The target is the small subunit of acetolactate synthase.

Target sequence: MSRHVLSVLVENEPGVLSRISGLFSGRGFNIESLNVGPTLERDVSLMTISTSAPEVIIEQIIKQLRKLVTVIKVVDMNEHKAVEREMVLVKVSAMDTSRAEILRIVDIFRCKVVDVAADELTIEATGNRDKVGAIIDLLRRFGIKEIARTGTVALKRSMQ

Starting binder sequence: GSSTEYLDNQKELMKFLVELFETGLVKALSVGRYAKTEEEYNLPADEAKWPVNITYKTEEERRR

Predicted structure:
């Protein structure tokens, strides 16, 4: 069981994304996040899928994606140096006795306070999975009230 | 336009995505994670809540 980030470049014809989604729906693996958006090329979209599955299952998925005529390229970001980012919003209990420590954590990790109330703070953090996980872990002891995470986007790093 | 839908497990999430993409109206989409408590956040994927944020094509984009 390991985490993979797959980048799928597709011609966005009617029904293409439905066919790709259908490949995943019956296979019994879970997605952790999905992002789909247009590229600079007309009629081409990029799909970024984050998932955890056995290596055999990941290999099968990649092979099946590559068989699709409308799929231009499939990249397993685990095979490359990549930049990965996701954003999280975390609502934490922030009583008078803990507020200063929470703000210190926010400052150290270069997060943002995006909402303030008498007994809670909402914190925005953006980063790779390790940074986002670390900030969530540090905030646990104060009492996490609510979490919303986007999904992962990723690009291969430039040479140099 | 845009909308957000919340799916209660992976099976319903995948069914929704297949049906959604069949419309041909999606410009952009994201699937993330949502929880009301730390315990809910630690639930396995089959019990987790999956928000889907959807951006639809404009009328001009549909006329291609």
């Amino acid at each position: 069981m390991s985490r993979h980030v797959l980048s799928v470049l597709v011609e966005n014809e009617p029904g293409v994304l439905s066919r790709i989604s259908g490949l995943f729906s019956g296979r019994g693996f879970n997605i952790e996040s999905l992002n789909v958006g247009p590229t600079l090329e007309r009629d081409v979209s990029l799909m970024t899928i984050s998932t955890s599955a056995p290596e055999v299952i990941i290999e099968q998925i990649i092979k099946q994606l590559r068989k699709l005529v409308t799929v231009i390229k499939v990249v397993d970001m685990n095979e490359h140096k990549a930049v990965e980012r996701e954003m999280v919003l975390v609502k934490v209990s922030a009583m008078d006795t803990s507020r200063a420590e929470i703000l210190r954590i926010v400052d150290i990790f270069r997060c943002k306070v995006v909402d303030v109330a008498a007994d809670e703070l909402t914190i925005e953090a953006t980063g790779n999975r390790d940074k986002v996980g670390a900030i969530i872990d540090l905030l646990r002891r104060f009492g996490i009230k609510e979490i919303a995470r986007t999904g992962t986007v990723a690009l291969k790093r430039s040479m140099q | 336009g845009s909308s957000t839908e919340y799916l209660d497990n992976q099976k319903e999430l995948m069914k929704f995505l297949v049906e959604l993409f069949e419309t041909g109206l999606v410009k952009a989409l994201s699937v993330g994670r949502y929880a009301k408590t730390e315990e809910e956040y630690n639930l396995p994927a089959d019990e987790a809540k999956w928000p889907v944020n959807i951006t639809y094509k404009t009328e001009e984009e549909r006329r291609r």

All structures and binding outcomes here are predicted by computation, and none has been measured.

## Round 1: M14F

The M14F swap gets a predicted verdict of improved binder. In the binder's first helix, both side chains rest against target F24, S25 and I31, so the rigid ring probably fills this largely hydrophobic patch better than flexible methionine. Binder L17 loses contact with target L34. The variant becomes the template.

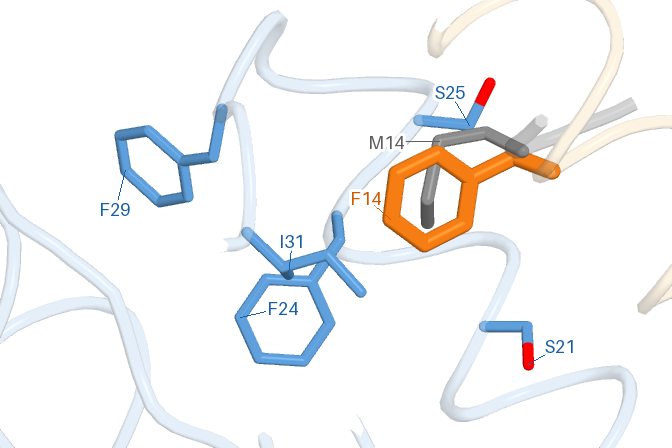
M14F beside target F24, S25 and I31, with the old side chain gray, the new one orange and target residues blue. Each close-up shows one of several predicted models, with close polar atoms joined by dashes; a bond that most other predictions lack is treated as absent in the text.

## Round 2: A28S

With A28S in place, the binder is predicted to match the template, which stays as it is. Alanine and serine at this spot in the second strand both only graze target V36, G37 and P38, and the hydroxyl finds no partner there.

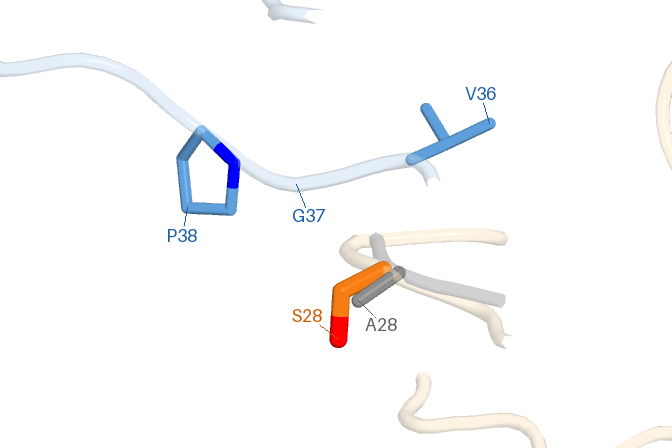
A28S near target V36, G37 and P38.

## Round 3: Q10K, A35G, P51Q

Judged against the template, the variant with Q10K, A35G and P51Q has a firmer predicted hold. In the first helix, K10 gives up glutamine's hydrogen bond to the target I31 backbone. In the strands, G35 keeps the backbone bond to target I147, and Q51 brushes target A148. Binder S30 gains a hydrogen bond to target N35, and binder L29 settles against target V36. No swap can be credited alone, and all three enter the template.

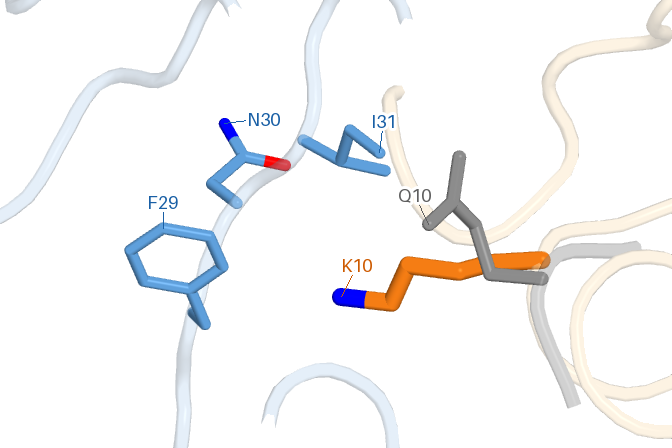
Q10K beside target F29, N30 and I31.

## Round 4: V31I, Y34N, N42F

For V31I, Y34N and N42F together, the computed verdict is a greatly impaired binder. I31 retains valine's strand contacts with target L34, and F42 in the second helix leans on target R140. N34, however, loses tyrosine's hydrogen bond to target E146 and its fit against E146 and A148. That is a plausible cause, though not an isolated one. The set is dropped.

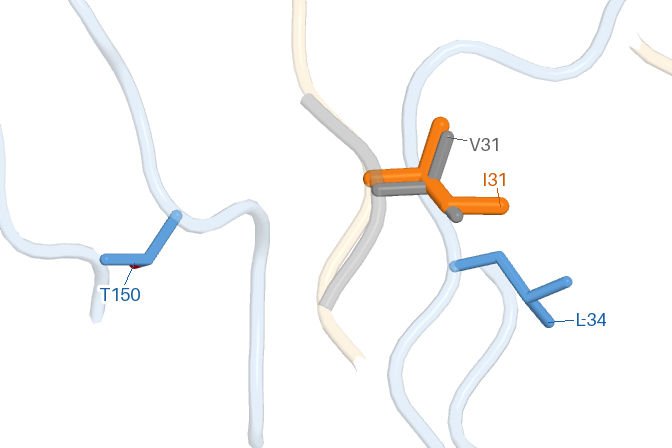
V31I with target L34 and T150.

## Round 5: G32Q

With G32Q in place, the binder is predicted to underperform the template badly. Glutamine presses on target R149 and T150, which glycine only skims, while neighboring binder R33 loses its backbone bond to R149. A large side chain here seems to disturb the strand pairing, and glycine stays.

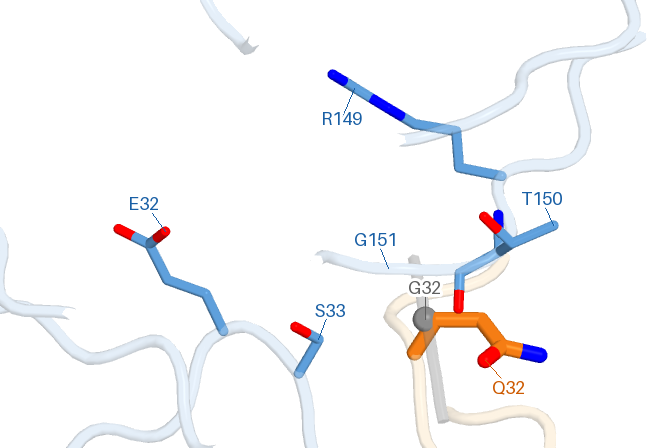
G32Q among target E32, S33, R149 and T150.

## Round 6: Q51E

Against the template, the Q51E variant's modelled hold is looser, so Q51 remains. Either residue in the third strand makes only glancing contact with target A148. The swap adds a negative charge, but the contacts do not explain the decline.

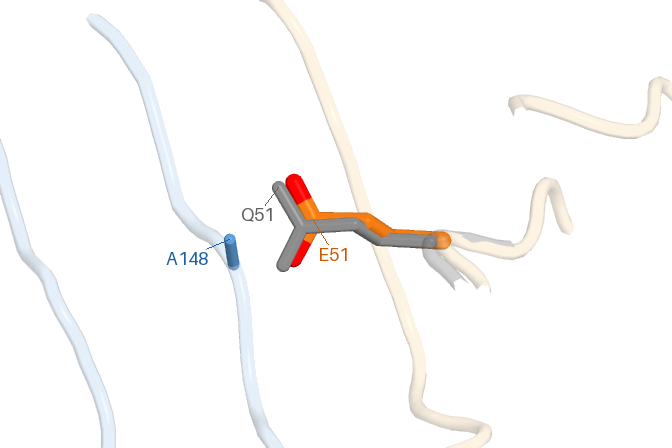
Q51E near target A148.

## Round 7: K27L, G35P, E38Y

The K27L, G35P and E38Y variant is predicted to be a severely impaired binder. L27 still lies against target P38. P35 has no amide hydrogen and loses the backbone bond to target I147. In the second helix, Y38 trades the salt bridge to target R140 for contact with target G143 and a backbone bond to I144. Either loss could matter, and no swap is kept.

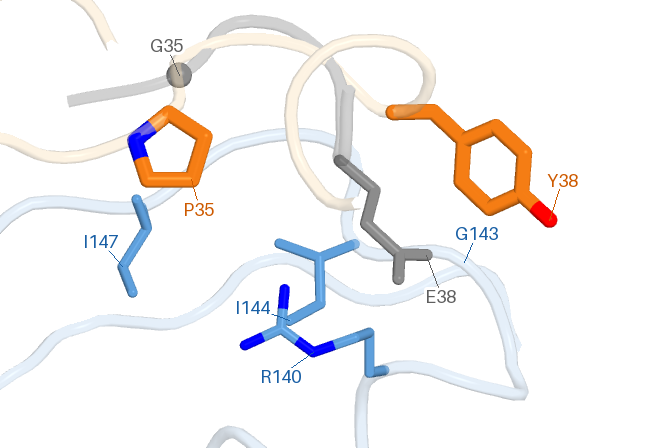
E38Y and G35P with target R140, G143, I144 and I147.

## Round 8: E22D

Carrying E22D, the binder is expected to perform about like the template. Aspartate in the first helix hydrogen-bonds to target S18, which glutamate hardly reaches, but binder V18 loses its backbone bond to the same serine. The changes may cancel out, and E22 stays.

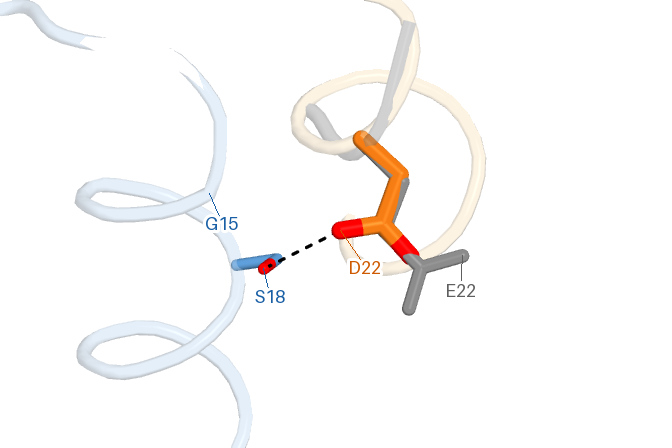
E22D beside target G15 and S18.

## Round 9: G35H

Compared with the template, G35H loosens the predicted hold. Histidine keeps the backbone bond to target I147 and adds side-chain contact there, but binder Y41 loses both its hydrogen bond and its packing with target R149. Bulk at this end of the strand may displace the tyrosine. Glycine is retained.

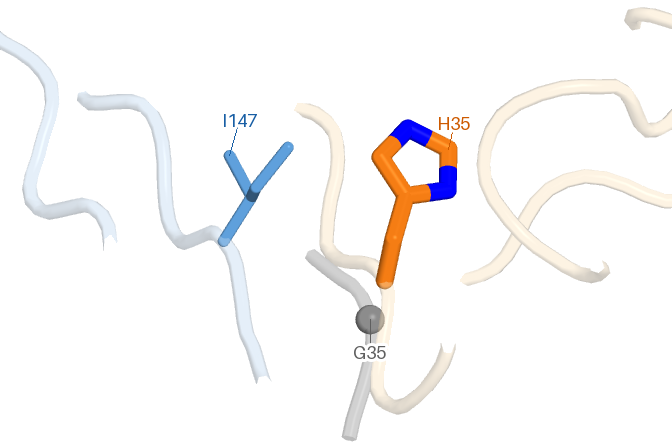
G35H next to target I147.

## Round 10: Y34Q

For Y34Q, the predicted verdict is a greatly impaired binder, and Y34 stays. Glutamine still hydrogen-bonds to target E146 and touches target A148, but no longer lies against E146. The hydrogen bond alone is apparently not enough at this strand position.

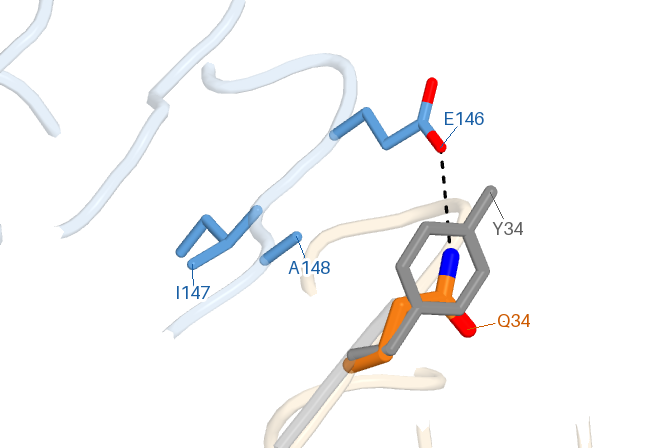
Y34Q with target E146, I147 and A148.

## Round 11: E38I

With E38I in place, the binder falls far below the template in the prediction. Isoleucine cannot reproduce glutamate's salt bridge to target R140, which suggests that the charge pair matters. The variant cannot be placed reliably on the target, so its contacts are unknown. E38 stays.

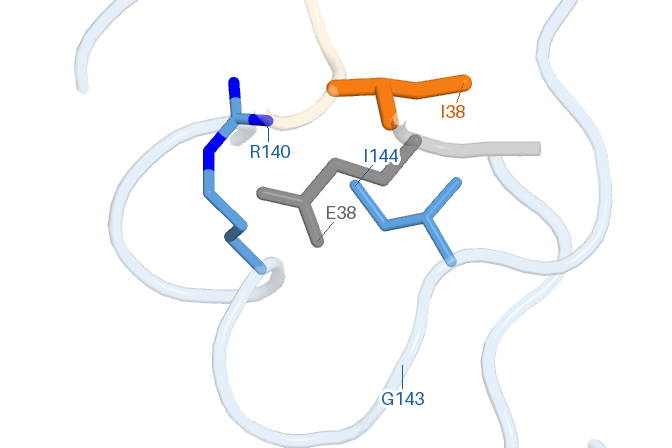
E38I with target R140, G143 and I144.

## Round 12: S30Y

Judged against the template, the S30Y variant's computed hold is looser. Serine in the second strand hydrogen-bonds to target N35 and the target T150 backbone, whereas tyrosine merely rests against those residues. Added surface seems a poor substitute for a small, well-placed hydroxyl, and S30 remains.

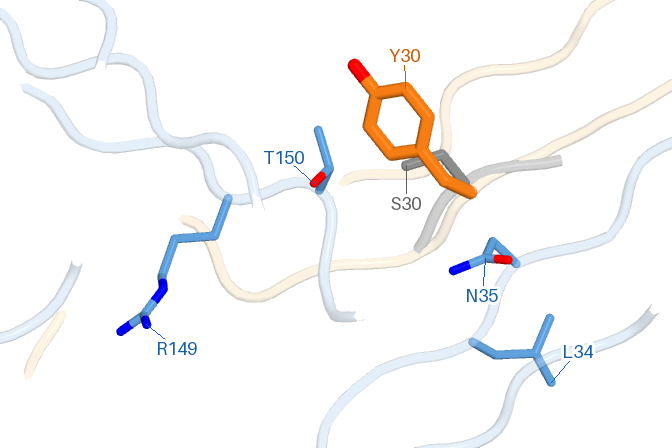
S30Y among target L34, N35, R149 and T150.

## Round 13: T37W, K57S

The pair T37W and K57S gives a heavily impaired binder in the prediction and is discarded. Both sit in loops. Tryptophan, like threonine, only skims target I144 and K145, and S57 loses lysine's faint contact with target N12. These small changes do not account for so large a drop.

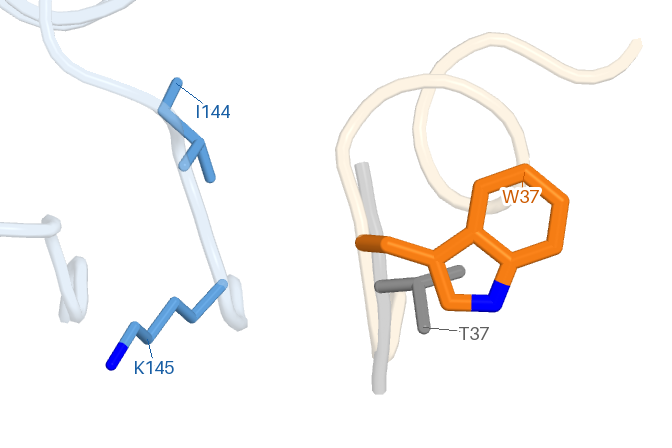
T37W near target I144 and K145.

## Round 14: V26I, A28M, L29F

With V26I, A28M and L29F, the binder is predicted to underperform the template, which is unchanged. I26 loses a slight loop contact with target N12, M28 stays peripheral, and F29 keeps leucine's strand contacts with target L34 and V36. In the first helix, binder F14 leaves target S25, and binder F21 trades target S18 for V16. The combined bulk may nudge that helix.

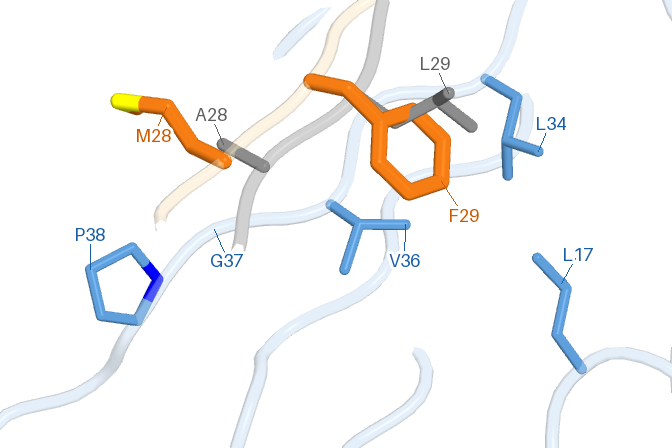
L29F and A28M with target L17, L34, V36, G37 and P38.

## Round 15: E38F, Y41F

Relative to the template, E38F with Y41F has a far looser predicted hold, and neither is kept. The second helix loses the carboxylate that pairs with target R140 and the hydroxyl available to bond with target R149. No trustworthy placement emerges, so blaming those losses is an inference.

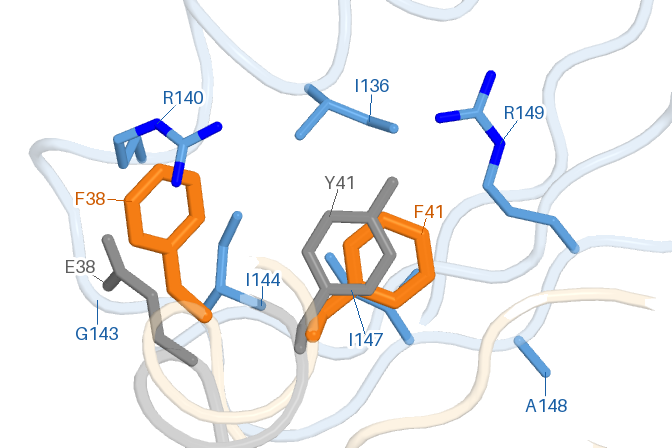
Y41F and E38F laid onto the template's pose, near target R140, I147 and R149.

## Round 16: Y34H

For Y34H, the computed verdict is a roughly equivalent binder, and the template keeps Y34. Histidine preserves the hydrogen bond to target E146 and the contact with target A148, without tyrosine's packing against E146. Glutamine makes those same contacts yet fares far worse, suggesting that a flat aromatic ring is what helps.

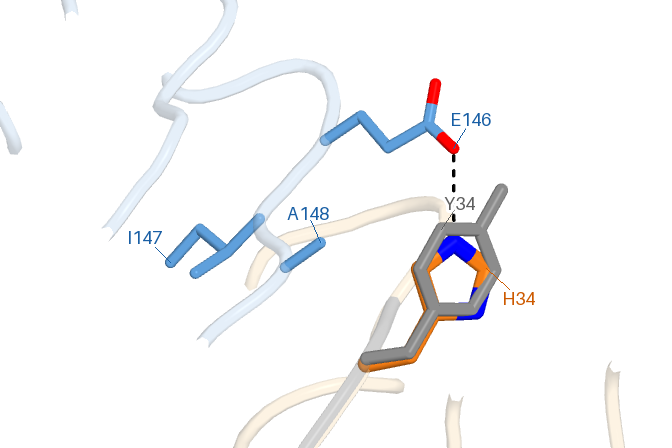
Y34H with target E146, I147 and A148.

## Round 17: F14M, V18T, V31T

With F14M, V18T and V31T in place, the binder is predicted to trail the template by a wide margin. M14 loses the ring's contacts with target F24 and I31. T18 hydrogen-bonds to target S21 instead of S18, and T31 adds a bond to the target L34 backbone, but binder S30 loses its bonds to target N35 and T150. The new polar contacts apparently cannot offset the losses, and the set is dropped.

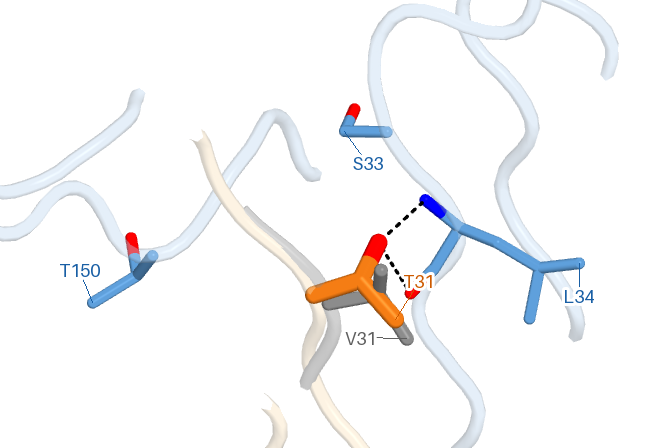
V31T beside target S33, L34 and T150.

## Round 18: K10Q, F14M, Y41F

Against the template, the K10Q, F14M and Y41F variant's modelled hold is looser. Q10 regains its bond to the target I31 backbone, but M14 loses target F24 and S25. F41 still lies against target I147 and R149, without the hydrogen bond to R149. Blame cannot be divided among the swaps, though round 1 makes M14 a suspect. The template stands.

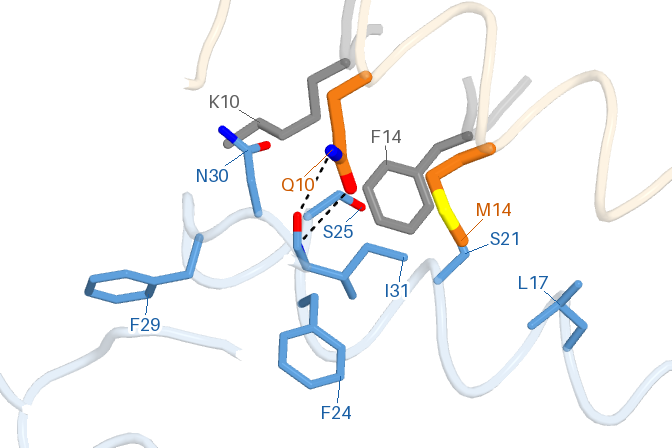
F14M and K10Q with target S21, F24, S25, N30 and I31.

## Round 19: V18K, K27R

For V18K with K27R, the predicted verdict is an improved binder, and both join the template. K18 in the first helix only grazes target S18, where valine makes a backbone bond. R27 in the second strand rests on target P38 as lysine does, and binder K10 gains contact with target S25. The contacts neither clearly explain the gain nor single out a swap.

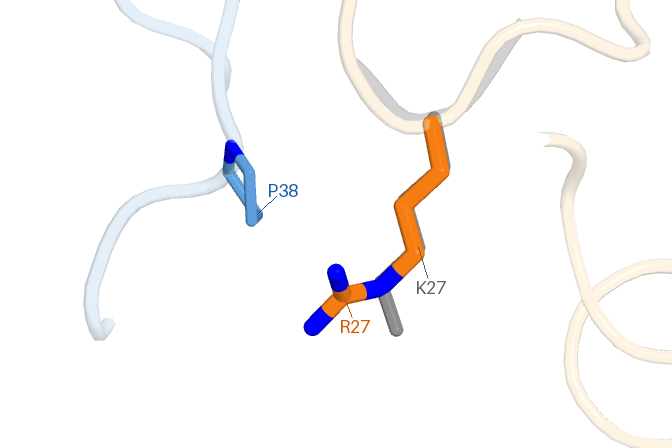
K27R next to target P38.

## The resulting design

The round 19 variant is the best overall. It carries Q10K, M14F, V18K, K27R, A35G and P51Q, and is predicted to bind far better than the start, with a confidently modelled interface.

Final binder sequence: GSSTEYLDNKKELFKFLKELFETGLVRALSVGRYGKTEEEYNLPADEAKWQVNITYKTEEERRR

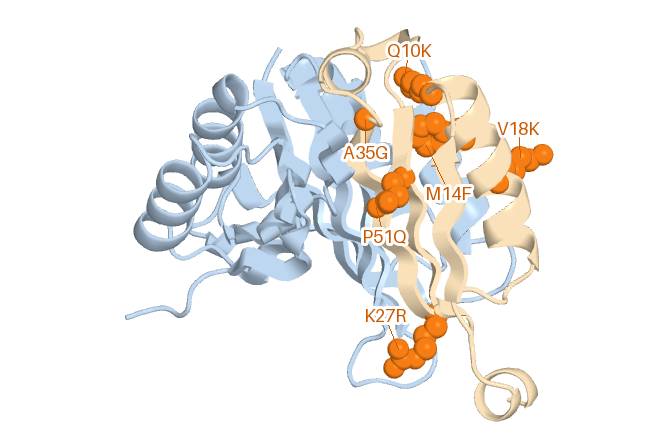
The final complex, with the target pale blue, the binder pale orange and side chains that differ from the start as orange spheres.

## What this target wants

The predictions favor a binder strand whose backbone pairs with two target segments: binder L29 and V31 with target V36 and L34, and binder R33 and G35 with target R149 and I147. Along it, they prefer a small hydrogen-bonding side chain at 30, glycine at 32, a hydrogen-bonding aromatic ring at 34 and a small residue at 35.

In the binder's helices, they favor phenylalanine at 14 against target F24 and I31, an acid at 38 facing target R140, and probably tyrosine at 41 for target R149. Binder F21, K36 and W50 also contact the target but are never varied. Binder K10, K18 and R27 belong to favored combinations, so their individual worth is unknown.

The predictions argue against bulk at binder positions 30, 32 and 35, amide side chains at 34, hydrophobic residues at 38, glutamate at 51 and probably proline at 35. Extra contact tends not to pay when it costs existing hydrogen bonds along the strand.